# Fitting an antibody Fv to a bacteriocin immunity protein

The site considered here, on a bacteriocin immunity protein from Lactiplantibacillus, poses a problem of mixed chemistry. Positively charged side chains lie among greasy and small polar ones on a largely helical surface. A binder has to cover nonpolar surface without leaving buried charges or hydrogen-bonding groups unpaired. The structures and binding effects described below are reasonable, but all are computed and none is measured.

Target sequence: MFLKSKRPAILNQVGDLVQNSTISPAERQLLLAAQKGLASGHYDEQVAQQLKRQLSVLAMNRHLTPAMTSFFIELSRQYLGYGQRGMVSLW

Starting Fv: VH: QVQLPESGPRLVKPSETLSLTCSVSGESISNDVLLWTWIRQHPGKGLEWIGNIHHTGTTQYSPSLKTRLTISIDTSKNQFYLRLNSATAADTAVYYCARKTLTKDSSGRWGYVMDVWGQGTTVTVSS VL: DIVMTQSPLSLPVTPGEPASISCRSSQSVVDSNGTTYLDWYLQKPGQSPQLLIYLVSSRASGVPDRFSGSGSGTYFTLKISRVEAEDVGVYYCMQSYQNLITFGQGTKVEIK

Predicted starting complex, target first:
């Protein structure tokens, strides 16, 4: 039986943010979907890439709250790359 | 150190297409936080925003230019592009590319700012 | 389009003295969350523009504390408490409300 790698600290924040009273319903829905994916055993990188892509749409439309913007920036820093291809930029 | 050199023809004839390239160095263009931006500066006038592009291809265009405007991106070359059709003398300007990023203030509010600019390239539209 | 109007357009200054530039927007640049989308850029002679102040009053990294921004609604001010020779250039206010960007005409600050 193989042990799973320790989950990066940024993805552990999903559960805390779901319960944060300052986030919007749209933001909470995205976090709940990510939380379900993590609990279902999907790879952390796959969940992170989808979540950061979805959050980028909210960011461009100025629909991110401050807490979620901070989370989005750190998530994007830790999972930098072209999410459509699953690539991670080494620069 | 991030740099954004602009390149392309310096002289464009009326009715032709103005085409410019921004070559991004020192970081990947494929960053979900960033928007890649074109701005121009007319002789004797101030700055004018042209448009933005996200690395996924999503664009935001100035309403005054959007019927003639295409901004595109090639992530494999780490470049983004400006095309402005049907050029006229009114399109004579210095053209800048810029990086747009999210920045937090001391009160915890976030905003997009243009924090890195290219050196600019002069384009003249003339017979 | 939101029109940004700066005053004055030309500002001759003596080093060591204060300077003030105003910027008015033709309509509110404040969103429903209270965020005010007003920034200031400086273009020094022969250089590209650089960010100076964002979100009304926040100084960009490396900007000296002699620069301050203030204002609300449709009226905004950039102040330089003691002008230095390196502060010459053209100052632009900019709004980005609803993802549409417009700049003021610019204020040229020069040593008299």
């Amino acid at each position: 039986m193989f042990l799973k790698s320790k989950r990066p600290a940024i993805l552990n924040q999903v559960g805390d943010l779901v319960q944060n009273s300052t986030i919007s319903p749209a933001e909470r829905q995205l976090l709940l979907a990510a939380q379900k994916g993590l609990a279902s055993g999907h790879y952390d990188e796959q969940v992170a890439q989808q979540l950061k892509r979805q959050l980028s749409v909210l960011a461009m439309n100025r629909h991110l709250t401050p807490a979620m913007t901070s989370f989005f920036i750190e998530l994007s820093r830790q999972y930098l790359g072209y999410g459509q291809r699953g690539m991670v930029s080494l620069w | 150190q991030v740099q954004l050199p602009e390149s392309g023809p310096r002289l464009v004839k009326p009715s032709e297409t103005l085409s410019l390239t921004c070559s991004v160095s020192g970081e990947s263009i494929s960053n979900d936080v960033l928007l890649w931006t074109w701005i121009r500066q007319h002789p004797g006038k101030g700055l004018e925003w042209i448009g933005n592009i996200h690395h996924t291809g999503t664009t935001q265009y100035s309403p005054s230019l959007k019927t003639r405007l295409t901004i595109s991106i090639d992530t494999s070359k780490n470049q983004f592009y400006l095309r402005l059709n049907s050029a006229t003398a009114a399109d004579t300007a210095v053209y800048y590319c810029a990086r747009k990023t999210l920045t937090k203030d001391s009160s915890g509010r976030w905003g997009y700012v243009m924090d890195v600019w290219g050196q600019g390239t002069t384009v003249t539209v003339s017979s | 389009d939101i029109v940004m109007t700066q005053s004055p357009l030309s500002l001759p200054v003596t080093p060591g003295e204060p300077a003030s530039i105003s910027c008015r927007s033709s309509q509110s640049v404040v969103d429903s969350n209270g965020t005010t989308y007003l920034d200031w850029y400086l273009q020094k002679p022969g250089q590209s523009p650089q960010l100076l102040i964002y979100l009304v009053s926040s100084r960009a990294s490396g900007v000296p504390d002699r620069f301050s921004g203030s204002g609300s609604g449709t009226y905004f001010t950039l102040k330089i408490s003691r002008v230095e020779a390196e502060d010459v250039g053209v100052y632009y206010c900019m709004q980005s409300y609803q993802n549409l960007i417009t700049f003021g005409q610019g204020t040229k600050v020069e040593i008299k």

Binder residues carry the label HC (heavy chain) or LC (light chain), and unlabelled residues belong to the target. Numbering runs sequentially along each chain and follows no antibody scheme. Each round is compared with the parent sequence, the best design up to that point.

## Round 1: HC L102M / LC N99V

HC Leu102, in CDR-H3, rests against Phe72 and Ile73. LC Asn99, in CDR-L3, hydrogen-bonds to Arg62 and the Met60 backbone. With both replaced, the Fv is a poorer predicted binder, and the parent sequence stays.

The methionine reaches only Phe72, the valine merely grazes Met60, Asn61 and Arg62, and LC Ser96 loses a hydrogen bond to Arg62. Valine's side chain cannot hydrogen-bond, a likely cost, though either change could be responsible.

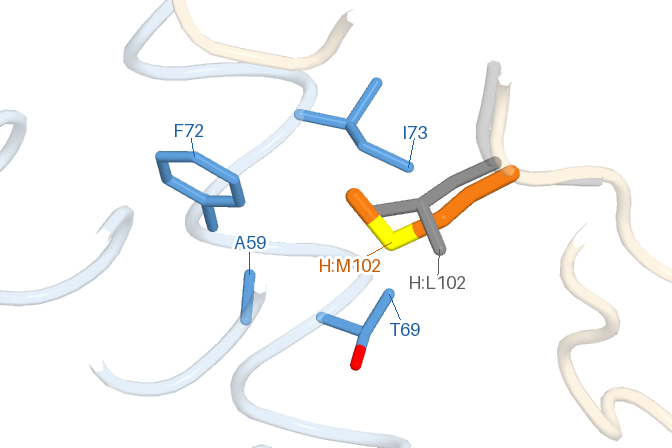
HC L102M near Thr69, Phe72 and Ile73, with the old side chain gray, the new one orange and target residues blue. Each close-up shows one of several predicted models, with close polar atoms joined by dashes; the text goes by what most predictions agree on, which may be fewer bonds.

## Round 2: HC H54T

HC His54, in CDR-H2, lies against Met60. The threonine variant is predicted to bind more weakly and is set aside.

Threonine still touches Met60, and HC Gln60 joins it, so the contacts alone do not explain the loss. Perhaps a flat ring covers methionine better than a short, branched side chain.

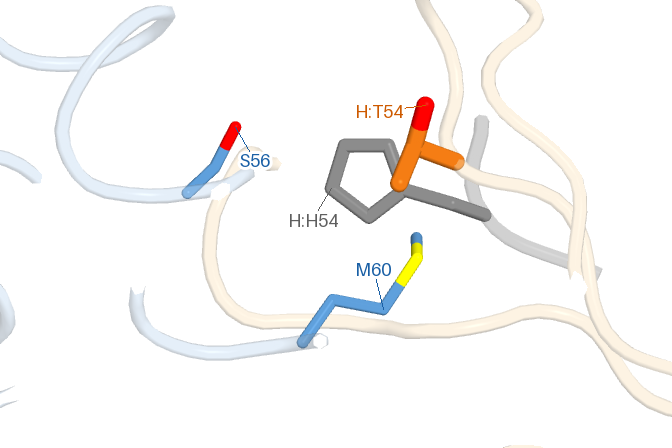
HC H54T beside Ser56 and Met60.

## Round 3: HC D32F / LC S96D

HC Asp32, in CDR-H1, forms salt bridges with Lys52 and Arg53 and touches Phe72. LC Ser96 hydrogen-bonds to Arg62 through both backbone and side chain. The pair of changes is computed to be favorable, and both enter the parent sequence.

HC Phe32 gives up the salt bridges but spreads across Gln49, Lys52, Arg53, Ser56 and Phe72. Lysine and arginine have long hydrocarbon stems that can support a ring. LC Asp96 keeps the backbone bond and adds a salt bridge to Arg62. Both plausibly help, but their shares are unknown, and CDR-H3 contacts also rearrange.

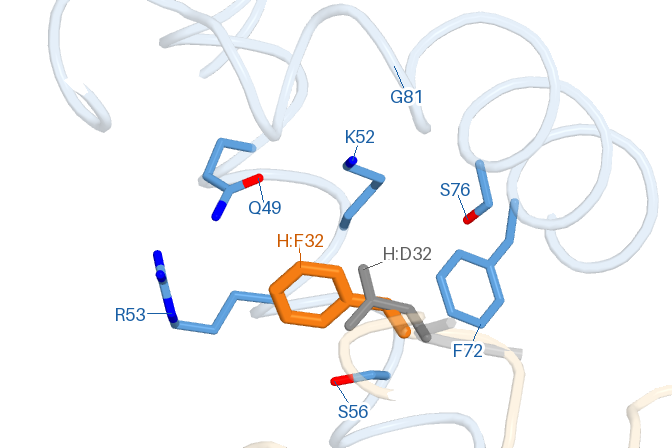
HC D32F among Gln49, Lys52, Arg53, Ser56 and Phe72.

## Round 4: HC S30T / HC F32E

HC Ser30 only brushes Leu80, while HC Phe32 covers the patch around Lys52 and Phe72. Predicted binding is essentially unchanged by these substitutions, so neither is kept.

The glutamate restores salt bridges to Lys52 and Arg53, hydrogen-bonds to Ser56 and still touches Phe72. The threonine bonds to the Gly81 backbone. Charge pairing may be an alternative to aromatic coverage here, although the threonine could be masking a cost.

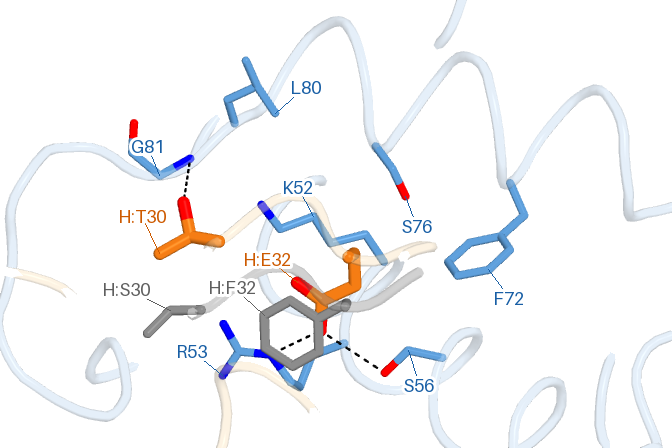
HC F32E and HC S30T with Lys52, Arg53, Ser56, Phe72 and Gly81.

## Round 5: HC F32K

Lysine replaces the HC Phe32 ring that lies across Lys52, Arg53 and Phe72. This variant is a far poorer predicted binder and is dropped.

It cannot be placed reliably on the target, so its contacts are unknown. Repulsion from Lys52 and Arg53, together with loss of the ring, is a reasonable inference.

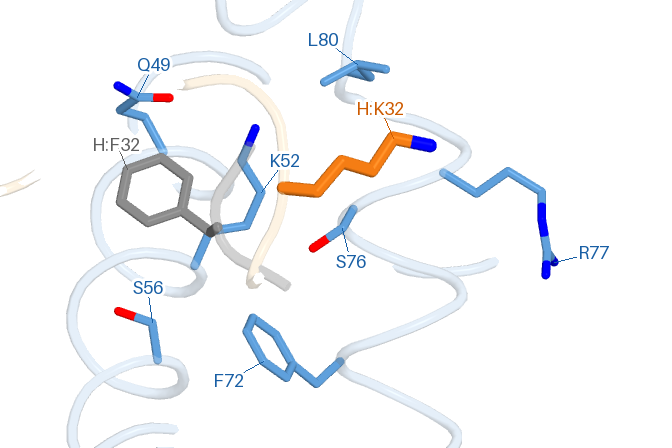
HC F32K laid onto the parent sequence's pose, near Gln49, Lys52, Ser56 and Phe72.

## Round 6: HC F32I / LC N99P

Here the changes affect the same HC ring and LC Asn99, the hydrogen-bond partner of Met60 and Arg62. The combination is computed to be strongly unfavorable, leaving the parent sequence in place.

Again, no trustworthy binding geometry emerges. Isoleucine offers neither a flat face nor a negative charge, while proline removes the amide side chain and constrains the loop. Either could be damaging.

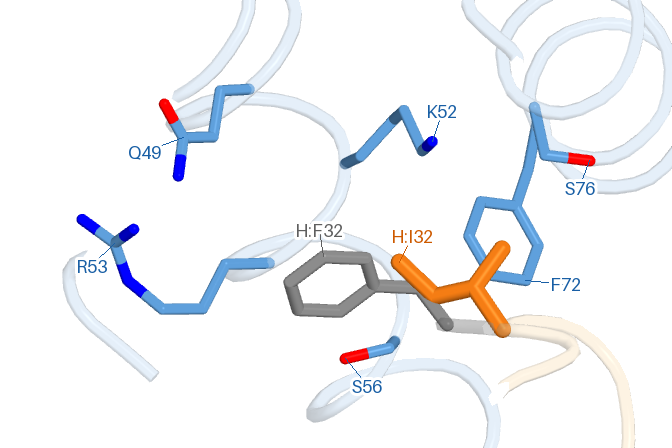
HC F32I with Lys52, Arg53, Ser56 and Phe72.

## Round 7: HC Y112F

HC Tyr112, in CDR-H3, sits against Ala59. Removing its hydroxyl leaves predicted binding about level, and tyrosine is retained.

Phenylalanine makes the same contact, suggesting that the hydroxyl contributes little.

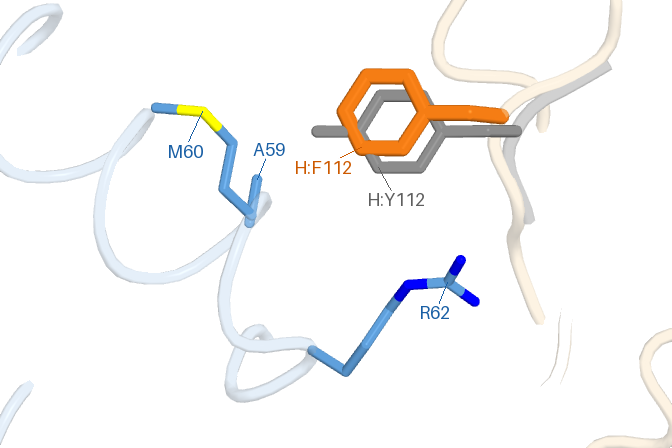
HC Y112F near Ala59, Met60 and Arg62.

## Round 8: HC S28K / HC Y112W

HC Ser28 has no consistent target contact, and HC Tyr112 meets Ala59. Together the changes are computed to be roughly neutral and are not adopted.

The lysine just reaches Gln84. Tryptophan touches Ala59 and Met60 and hydrogen-bonds to the Ala59 backbone. A larger ring apparently fits, but extra contacts need not bring a net gain.

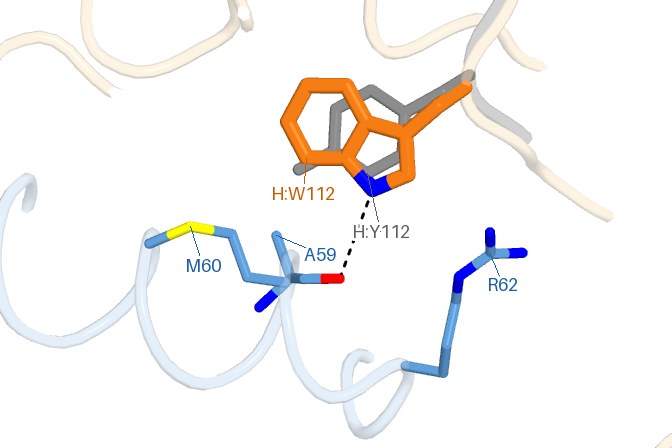
HC Y112W near Ala59, Met60 and Arg62.

## Round 9: HC V33I

HC Val33 leans on Phe72. The isoleucine variant is predicted to bind about as tightly, so valine remains.

Isoleucine also meets only Phe72, and its extra carbon seems to find nothing more to cover.

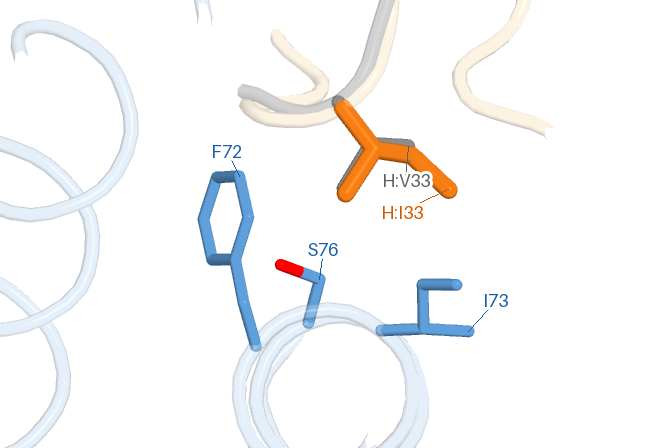
HC V33I beside Phe72, Ile73 and Ser76.

## Round 10: HC N31H / LC Y37F

HC Asn31 makes no lasting contact in the parent sequence, whereas LC Tyr37, in CDR-L1, lies along Arg62. Weaker binding is predicted for the double variant, which is discarded.

The histidine skims Tyr82, and the phenylalanine stays against Arg62. Elsewhere, HC Lys104 loses its hold on Thr69 and Ser70 as HC Trp110 shifts its contacts. The missing hydroxyl may matter beside arginine, but the cause is unclear.

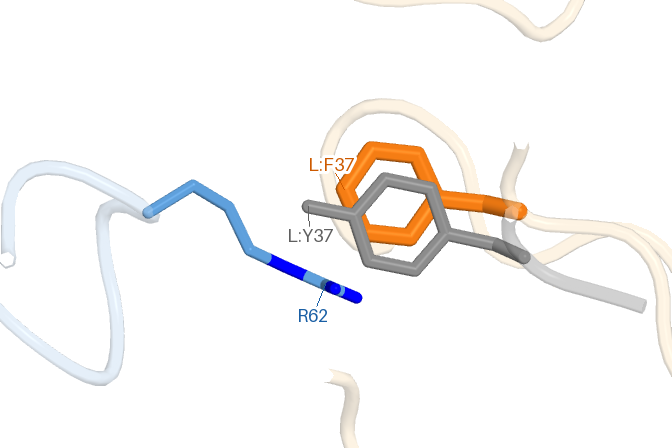
LC Y37F alongside Arg62.

## Round 11: HC K104L

HC Lys104, in CDR-H3, touches Thr69, Ser70 and Ile73 and hydrogen-bonds to Ser70. Leucine makes the Fv a better predicted binder and is carried forward.

It contacts Thr69 and Ile73 without the hydrogen bond. Because this change comes alone, the gain belongs to it. Leucine probably covers this uncharged patch without the cost of stripping water from a charged amine.

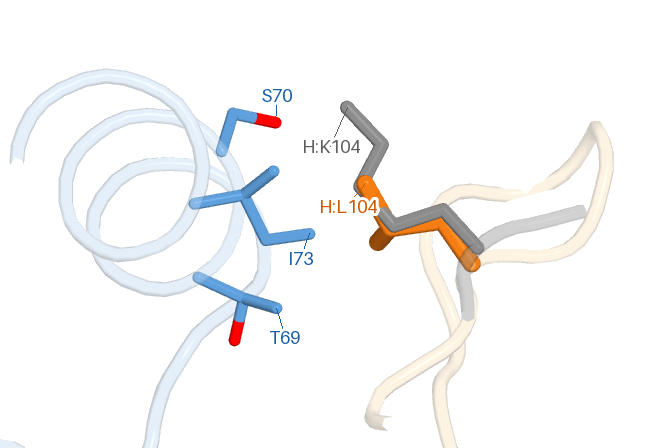
HC K104L against Thr69, Ser70 and Ile73.

## Round 12: HC L104V / HC Y112D

HC Leu104 covers Thr69 and Ile73, and HC Tyr112 covers Ala59. The resulting Fv is predicted to bind much more weakly, and both changes are rejected.

Valine loses steady contact with the target. Aspartate forms a salt bridge with Arg62, but the pose shifts, and HC Trp110 loses Ala59, Leu64 and its hydrogen bond to Thr69. The new charge pair seems unable to repay the lost nonpolar contact, though the two changes cannot be separated.

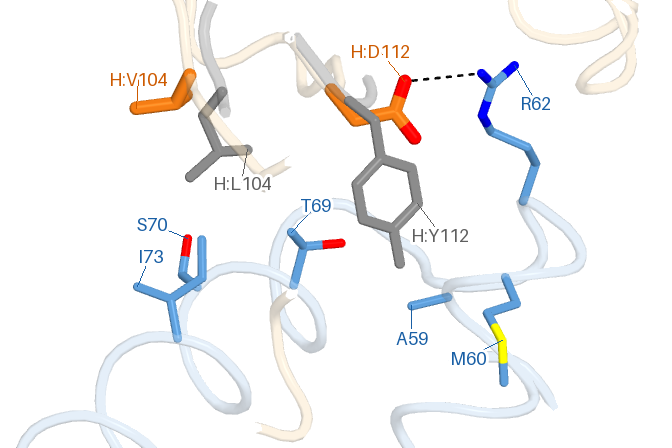
HC L104V and HC Y112D with Ala59, Arg62, Thr69 and Ile73.

## Round 13: HC S30T / LC T35Y

HC Ser30 now grazes Gly81, and LC Thr35 has no regular target partner. This pair is predicted to bind more tightly, and both changes join the parent sequence.

The threonine still only grazes Gly81, and the tyrosine lightly meets Pro66, which explains little. However, LC Asp31 gains a salt bridge with Arg62, and HC Lys100 no longer sits close to that like charge. The benefit may therefore be indirect, and neither change can claim it alone.

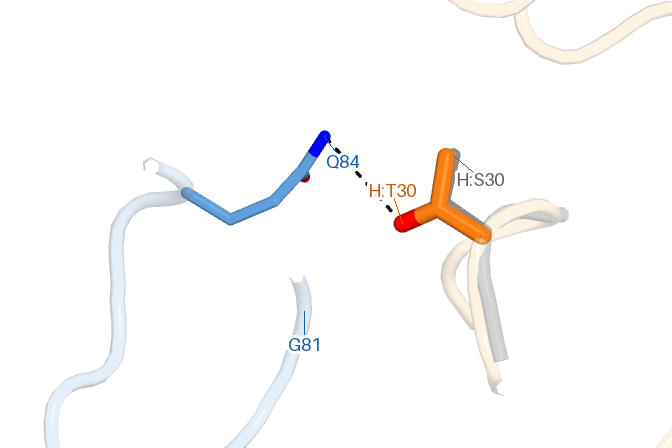
HC S30T near Gly81 and Gln84.

## Round 14: HC F32I / LC Y35P

HC Phe32 contacts Gln49, Lys52, Arg53 and Phe72, while LC Tyr35 brushes Pro66. Replacing them gives a much poorer predicted binder, so both aromatic residues stay.

Isoleucine touches Lys52, Ser56 and Phe72 but misses Gln49 and Arg53. Proline makes no steady contact, the LC Asp31 salt bridge disappears, and HC Lys100 is again near Arg62. Both variants carrying HC Ile32 fare badly, but each also introduces a proline, so isoleucine's share remains uncertain.

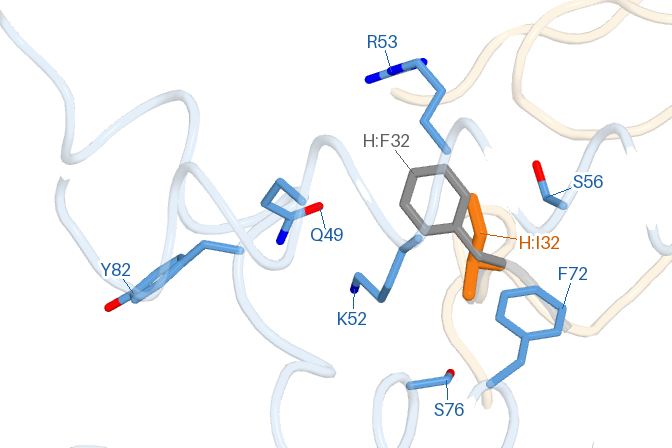
HC F32I among Gln49, Lys52, Arg53, Ser56 and Phe72.

## Round 15: HC G108L

HC Gly108, in CDR-H3, sits at the fringe of Pro66. Leucine makes no appreciable difference to predicted binding and is not kept.

It too only skims Pro66, so the added bulk probably remains mostly in solvent.

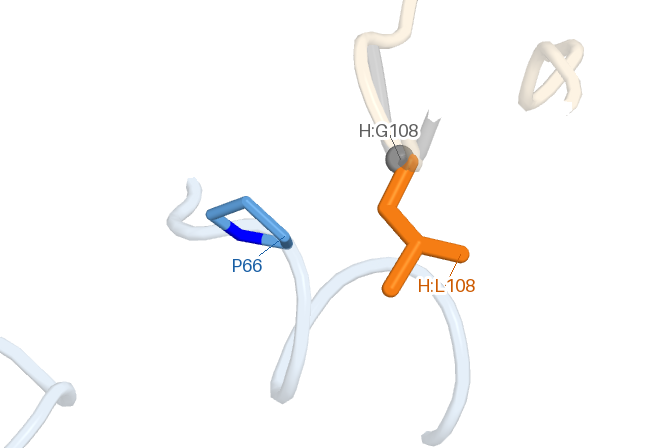
HC G108L near Pro66.

## The resulting design

The best design is that of round 13, combining HC S30T/D32F/K104L with LC T35Y/S96D. It is predicted to bind far more tightly than the starting Fv, and its interface is modelled with confidence.

Final Fv: VH: QVQLPESGPRLVKPSETLSLTCSVSGESITNFVLLWTWIRQHPGKGLEWIGNIHHTGTTQYSPSLKTRLTISIDTSKNQFYLRLNSATAADTAVYYCARKTLTLDSSGRWGYVMDVWGQGTTVTVSS VL: DIVMTQSPLSLPVTPGEPASISCRSSQSVVDSNGYTYLDWYLQKPGQSPQLLIYLVSSRASGVPDRFSGSGSGTYFTLKISRVEAEDVGVYYCMQDYQNLITFGQGTKVEIK

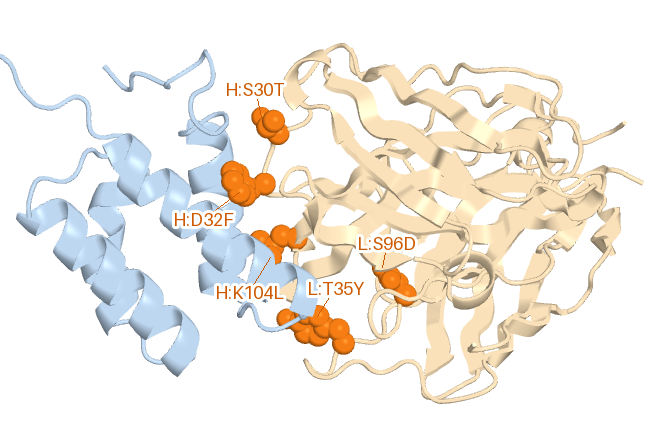
The whole final complex, with the target pale blue, the binder pale orange and side chains that differ from the start as orange spheres.

## What this target wants from a binder

Around Arg62, the predictions favor acidic and hydrogen-bonding partners. LC Asp31 and LC Asp96 supply salt bridges, LC Tyr37 lies alongside, and LC Asn99 bonds to both Arg62 and the Met60 backbone.

At Lys52, Arg53 and Phe72, they favor phenylalanine at HC position 32, with glutamate a possible alternative. The helical face bearing Thr69, Phe72 and Ile73 suits nonpolar side chains: HC Val33, HC Leu102 and, on the clearest evidence, HC Leu104. Around Ala59 and Met60, rings are favored at HC positions 54 and 112, the latter tolerating tyrosine, phenylalanine or tryptophan. HC Leu35 also covers Met60, while HC Trp110 spans Ala59 to Thr69 and hydrogen-bonds to Thr69 and the Leu64 backbone.

The predictions argue against lysine at HC position 32 and threonine at HC position 54. Less certainly, because these changes come in pairs, they disfavor isoleucine at HC position 32, prolines in the light-chain loops, loss of LC Asn99, and trading CDR-H3's nonpolar coverage for shorter or charged side chains.